Engineer: The target is a WYL domain-containing protein from Psychrobacter sanguinis: MILRLKINHIAAQHLTERPLSNDQTLEKLDEKNLLLTATVMNTVRLEDWLISMSHMSEVLEPVKLREMIIDRLTDGLNQYTK

The starting binder is a nanobody: EVQLVESGGGLVQAGDSLRLSCTASGRGFFPVYMAWFRQAPGKEREFVSVINRLLGTTDYADSVRGRFSISADSAKNTVYLQMNSLKPEDTAVYYCAVTNRIVLRNVRDESEYTHWGQGTQVTVSS

A model of the two together, with the target as the first chain:
Amino acid sequence: MILRLKINHIAAQHLTERPLSNDQTLEKLDEKNLLLTATVMNTVRLEDWLISMSHMSEVLEPVKLREMIIDRLTDGLNQYTK
Amino acid sequence: EVQLVESGGGLVQAGDSLRLSCTASGRGFFPVYMAWFRQAPGKEREFVSVINRLLGTTDYADSVRGRFSISADSAKNTVYLQMNSLKPEDTAVYYCAVTNRIVLRNVRDESEYTHWGQGTQVTVSS
């Protein structure tokens, strides 16, 4: 699948050191945000990594992955606000 | 469209210094690696230096190590090459090359770079 991930510059440094794929590229979205594009496999490891980075990133595509991340973050928040 | 604008070339004497600059422009383009290559008359184009803008790491060809220094402007998509102690063998057309790829197999390989400048002539007379 083709992942499109909105990230800040701190996340971009991490992804330079530990890339998600060999084909990942960066584009500038605005002064604070970059767009990472990478071809990846949808694995549990990727999903867990995206959750761990959710304070510095936003999944834009694929939409199914974005929705799953939102659901997991909502469930996570609900554990603290019950 | 991505465009590279090089400047700073010229005619100098051996022992002199020059500073080359290259600015990458283009909507949404973020150059991760910015590099300099050069081609002397009758020779193949060769790697000179590269900087990773995210990590600040650099690499130099052995022929220029200790004499040339590469740097980047964090606020602009601009790379500089400070060339000190110039020698006649440094005479070449100097090319700026960039890529927005984060993972390169060999940073010294010109095939890794997606966009190239037109080149600027550096001539060092003895």

Where do they meet?

Analyst: The site spans target residues H9 to K28, plus L34 and L36, taking in helix, loop and strand. Numbering each chain sequentially, binder G28, N100 and I102 form backbone hydrogen bonds with target K28, L26 and Q24, respectively. Binder F30, V32 and I102 gather around target L26, while binder L54 and L55 lie against the helix. These structures and outcomes are model predictions, and experiments might show something different.

Engineer: With that design as the baseline, what do G28D and V32L in CDR1 do together with N52E in CDR2?

Analyst: They are predicted to weaken binding. Originally, G28 bonds to target K28, V32 rests on target L26, and N52 grazes target T16. The variant has no reliable pose, so neither the added charges nor the larger leucine can be singled out.

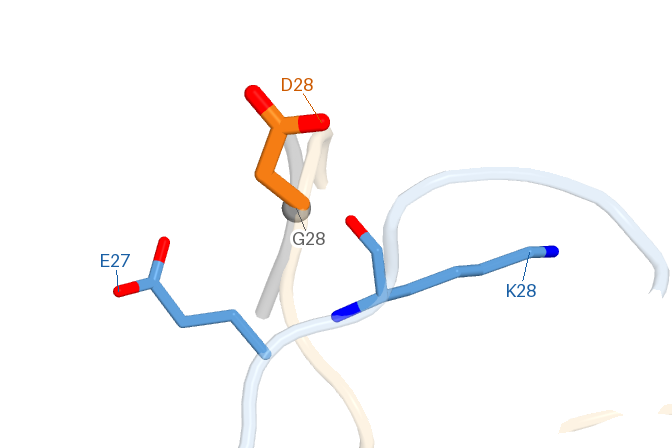
G28D near target E27 and K28, with old side chains gray, new ones orange and target residues blue in the close-ups. Throughout, dashed lines are the polar contacts of just the one model drawn; a bond that most other predictions lack is treated as absent in the text.

Engineer: What about E110P in CDR3?

Analyst: Computed binding stays about level. Neither glutamate nor proline makes lasting contact with the target, which may explain the indifference. The baseline stands.

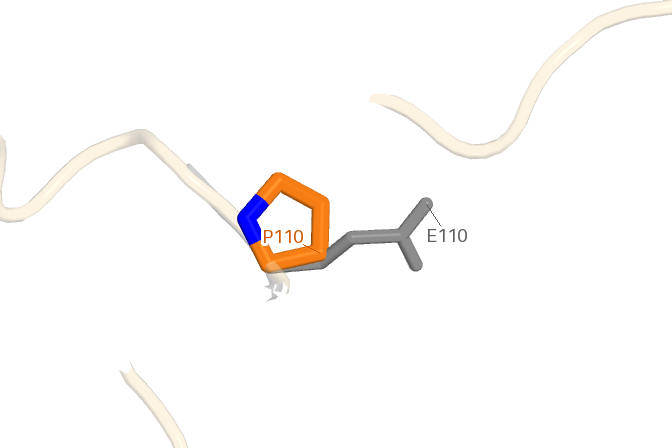
E110P, with no target residue close enough to draw.

Engineer: And G28N?

Analyst: Predicted binding is essentially unchanged. Asparagine keeps the main-chain hydrogen bond to target K28, an interaction that needs no side chain. G28 stays.

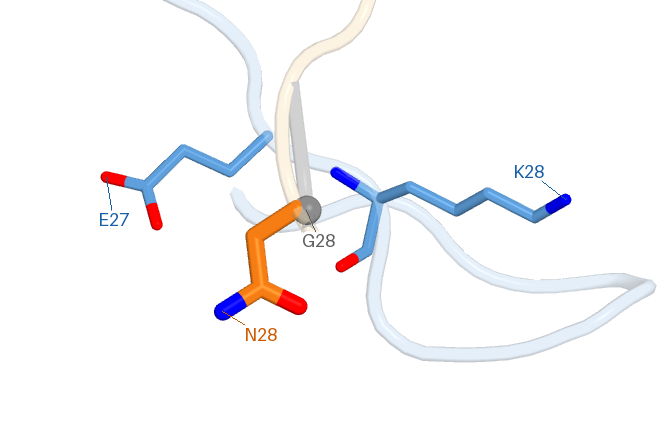
G28N beside target E27 and K28.

Engineer: How does I102L in CDR3 fare?

Analyst: This variant is predicted to bind much more tightly and becomes the baseline. Isoleucine touches target T16, Q24 and L26. Leucine retains the latter two and the backbone bond to Q24, but trades T16 for L15 and T25. It branches farther from the backbone, which plausibly helps it reach the hydrophobic L15.

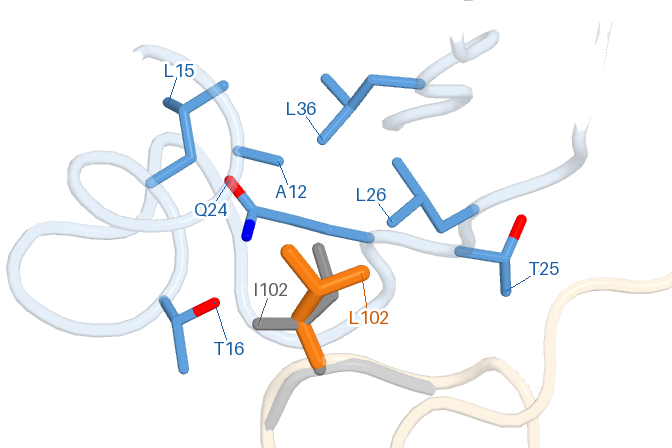
I102L among target L15, T16, Q24, T25 and L26.

Engineer: What happens with L54T in CDR2?

Analyst: Computed binding goes down. Leucine lies against target A12 and L26, with a backbone hydrogen bond to target Q13. Threonine gives these up for a hydrogen bond to target T16, which binder L102 now also touches. That seems a poor exchange for the nonpolar packing and the Q13 bond, and L54 stays.

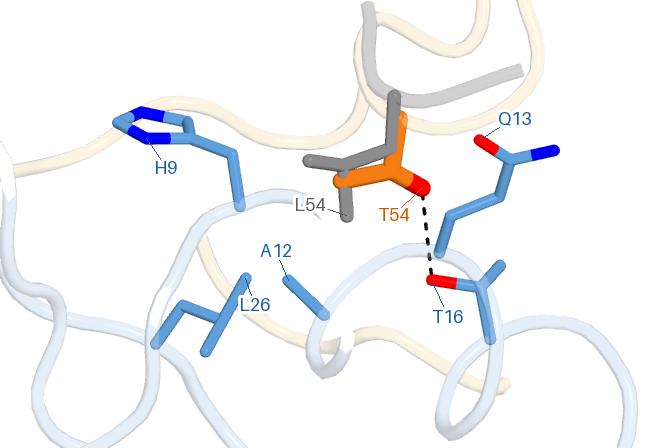
L54T with target A12, Q13, T16 and L26.

Engineer: And L54R?

Analyst: Predicted binding is far weaker, so the baseline holds. No dependable pose emerges to compare with leucine's contacts. A long, charged side chain may be hard to accommodate beside target A12 and L26.

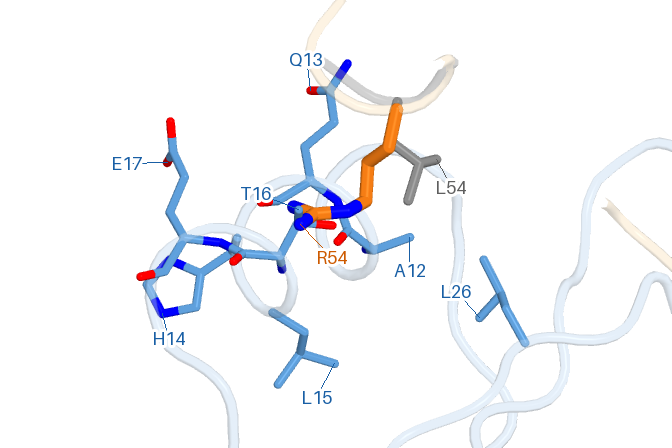
L54R laid onto the earlier design's pose, near target A12, Q13, T16 and L26.

Engineer: What does V103N in CDR3 do?

Analyst: It is predicted to strengthen binding and is carried forward. Valine sits against target loop residues P19 and N22. Asparagine keeps P19, loses N22, and hydrogen-bonds to target Q24 and the backbone of target T16. Its amide can both donate and accept hydrogen bonds, apparently using polar partners that valine's side chain cannot.

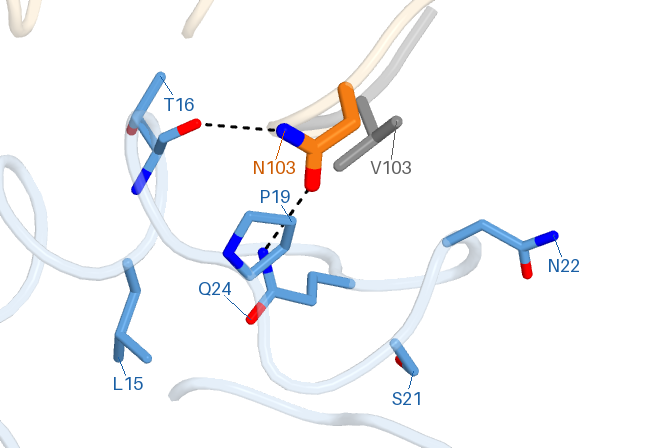
V103N near target T16, P19, N22 and Q24.

Engineer: With N103 in place, what about L102T?

Analyst: Computed binding hardly moves. Threonine loses target L15 and T25, touches T16 and L26, and adds hydrogen bonds to Q24 alongside the existing backbone link. Meanwhile, binder N103 loses its bonds to target T16 and Q24. The gains and losses may cancel, and the baseline keeps L102.

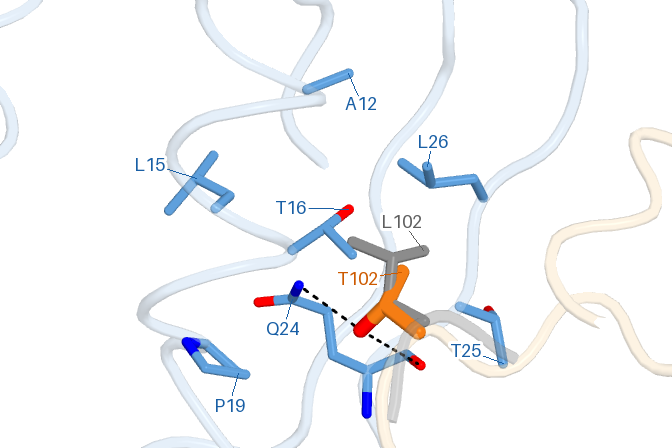
L102T with target L15, T16, Q24 and L26.

Engineer: How do L54V and L55I in CDR2 combine with R101Y in CDR3?

Analyst: Predicted binding is stronger, and all three enter the baseline. V54 keeps target A12 and the backbone bond to Q13, while packing against Q13 in place of L26. I55 retains target Q13 and T16 but drops E17. Where R101 only brushes the target, Y101 settles against D23 and T25, and binder L102 exchanges target T25 for T16. The tyrosine ring may supply useful surface, but no substitution can be credited alone.

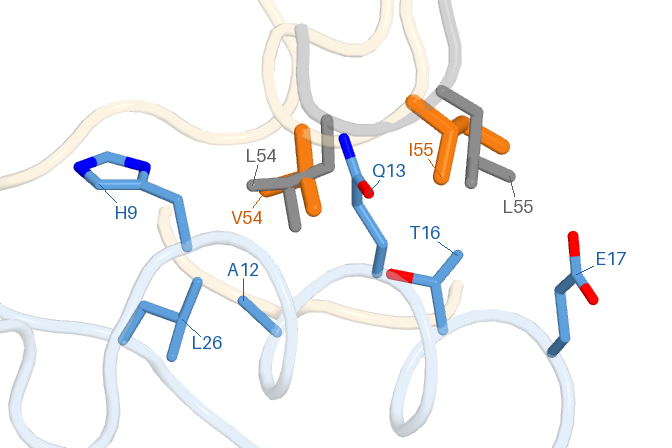
L54V and L55I near target A12, Q13, T16, E17 and L26.

Engineer: What about V32F in CDR1?

Analyst: Computed binding falls sharply, and V32 stays. Valine rests on target L26, whereas the phenylalanine variant cannot be placed with confidence. The ring may be too bulky for a spot that binder F30 and L102 also surround.

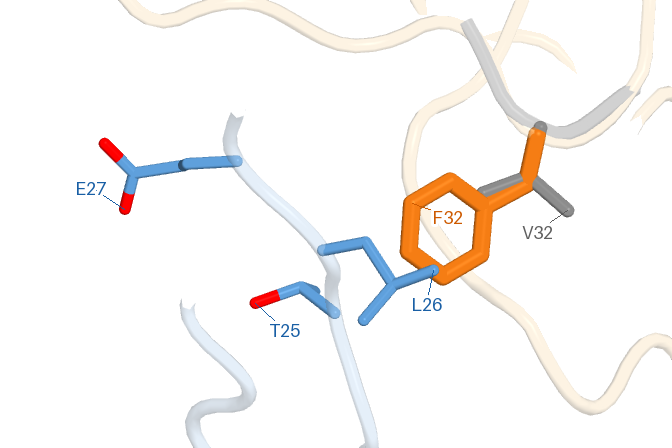
V32F laid onto the earlier design's pose, beside target T25, L26 and E27.

Engineer: And L102F?

Analyst: It is predicted to weaken binding greatly, so leucine remains. L102 nestles among target L15, T16, Q24 and L26. With phenylalanine the pose is uncertain, though a rigid ring plausibly exceeds the available space.

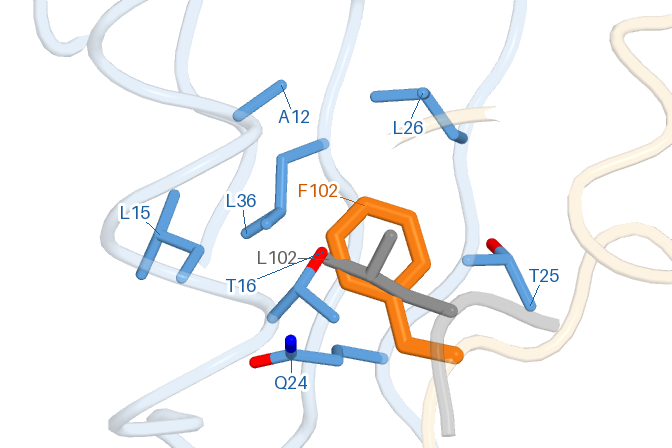
L102F among target L15, T16, Q24 and L26.

Engineer: What does F30L in CDR1 do?

Analyst: The variant is predicted to bind more weakly. Phenylalanine spans target H9, L26, E27, K28 and L34, while leucine reaches only L26 and E27. The broad ring seems to cover this patch better, and the baseline keeps it.

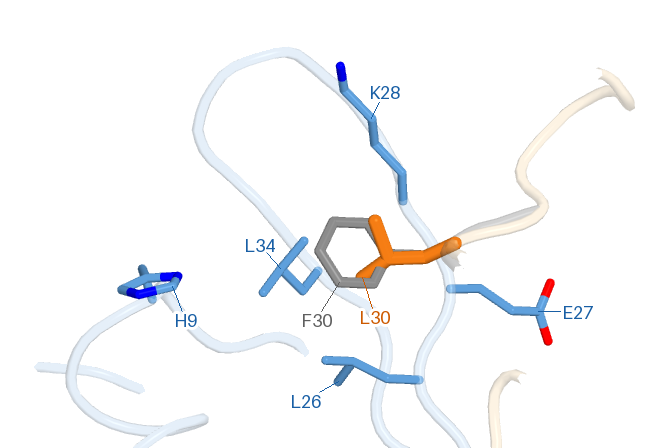
F30L with target H9, L26, E27, K28 and L34.

Engineer: How does L102V compare?

Analyst: Predicted binding is much weaker, leaving the baseline unchanged. Valine preserves the backbone bond to target Q24 and picks up T25, but loses L15. Binder N103 also loses its bond to the backbone of target T16. Valine is probably too short for L15, and it lacks threonine's hydroxyl to compensate.

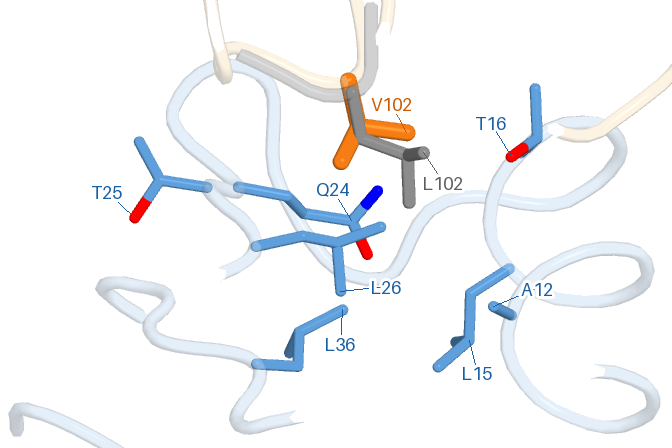
L102V near target L15, T16, Q24, T25 and L26.

Engineer: And L102I, restoring the starting residue?

Analyst: Computed binding goes down steeply, so L102 stays. Isoleucine also trades target L15 for T25, this time with the bonds of binder N103 intact. Since leucine and isoleucine are isomers, the difference points to shape.

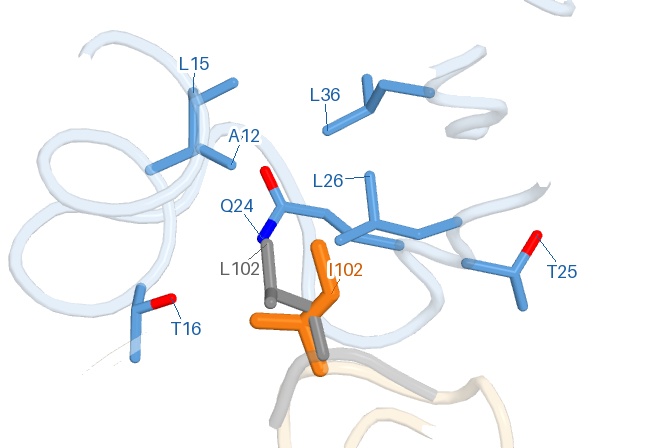
L102I near target L15, T16, Q24, T25 and L26.

Engineer: What about F30Y, V54M and Y101N together?

Analyst: This variant is predicted to bind far more weakly and is set aside. Y30 keeps target L26, E27 and L34 but loses H9 and K28. M54 adds target L26 to valine's contacts, while N101 only skims the surface where tyrosine packs against target D23 and T25. Losses at binder positions 30 and 101 could both matter, but their effects cannot be separated from that of M54.

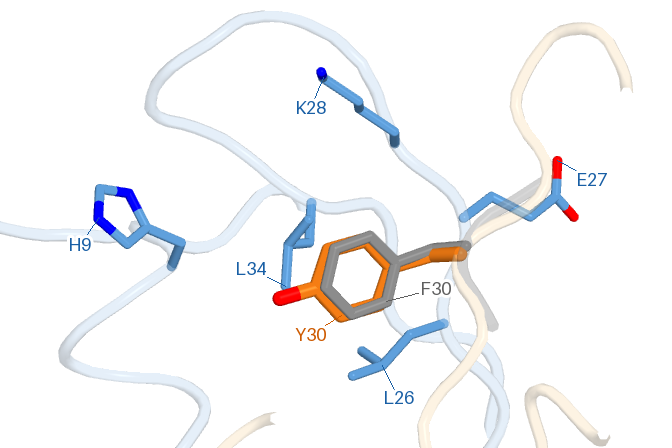
F30Y with target H9, L26, E27, K28 and L34.

Engineer: And G28T and F30Y with N100Q in CDR3?

Analyst: Computed binding drops a long way, and the baseline holds. There, G28 bonds to target K28, F30 covers the patch around target L34, and N100 touches target T25 and bonds to the backbone of L26. The variant has no trustworthy pose. Glutamine's extra length might disturb that bonding, but any of the substitutions could be responsible.

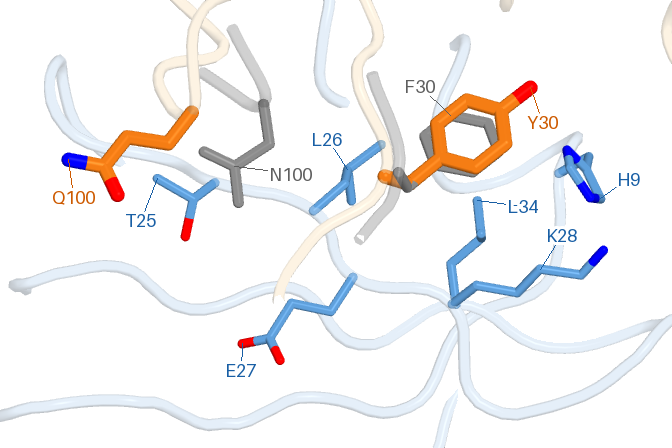
F30Y and N100Q laid onto the earlier design's pose, near target H9, T25, L26, K28 and L34.

Engineer: Which design comes out best overall?

Analyst: The one carrying L54V, L55I, R101Y, I102L and V103N. It has a confidently modelled interface and is predicted to bind far more tightly than the start: EVQLVESGGGLVQAGDSLRLSCTASGRGFFPVYMAWFRQAPGKEREFVSVINRVIGTTDYADSVRGRFSISADSAKNTVYLQMNSLKPEDTAVYYCAVTNYLNLRNVRDESEYTHWGQGTQVTVSS

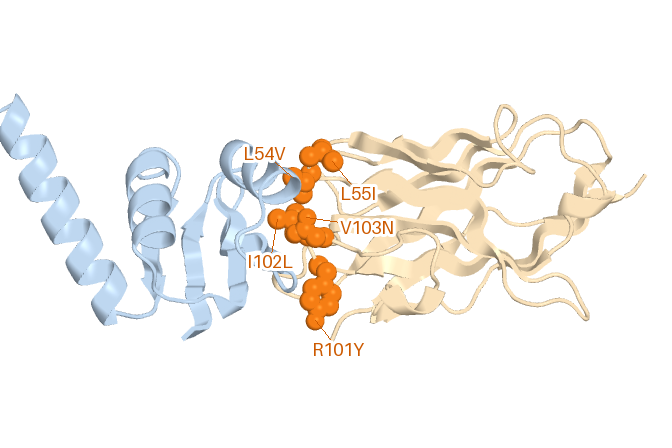
The final complex, with the target pale blue, the binder pale orange and side chains that differ from the start as orange spheres.

Engineer: So what does this target want from a binder?

Analyst: The predictions favor backbone hydrogen bonds from binder positions 28, 100 and 102 to the target's Q24 to K28 stretch, with well-fitted nonpolar side chains around target L26. Leucine at binder 102 has the clearest support, probably because it reaches target L15, though threonine roughly matches it in the one setting tested, with added hydrogen bonds. Position 30 suits phenylalanine, 32 a compact valine, and 103 an asparagine that bonds to target T16 and Q24. V54 and I55 on the target helix and Y101 against target D23 and T25 are supported only as a group.

The predictions argue against phenylalanine at binder 32 or 102, valine or isoleucine at 102, leucine at 30, and threonine or arginine at 54. Hydrophobicity alone is a poor guide here, because each side chain also needs the size and shape to fit its part of the target.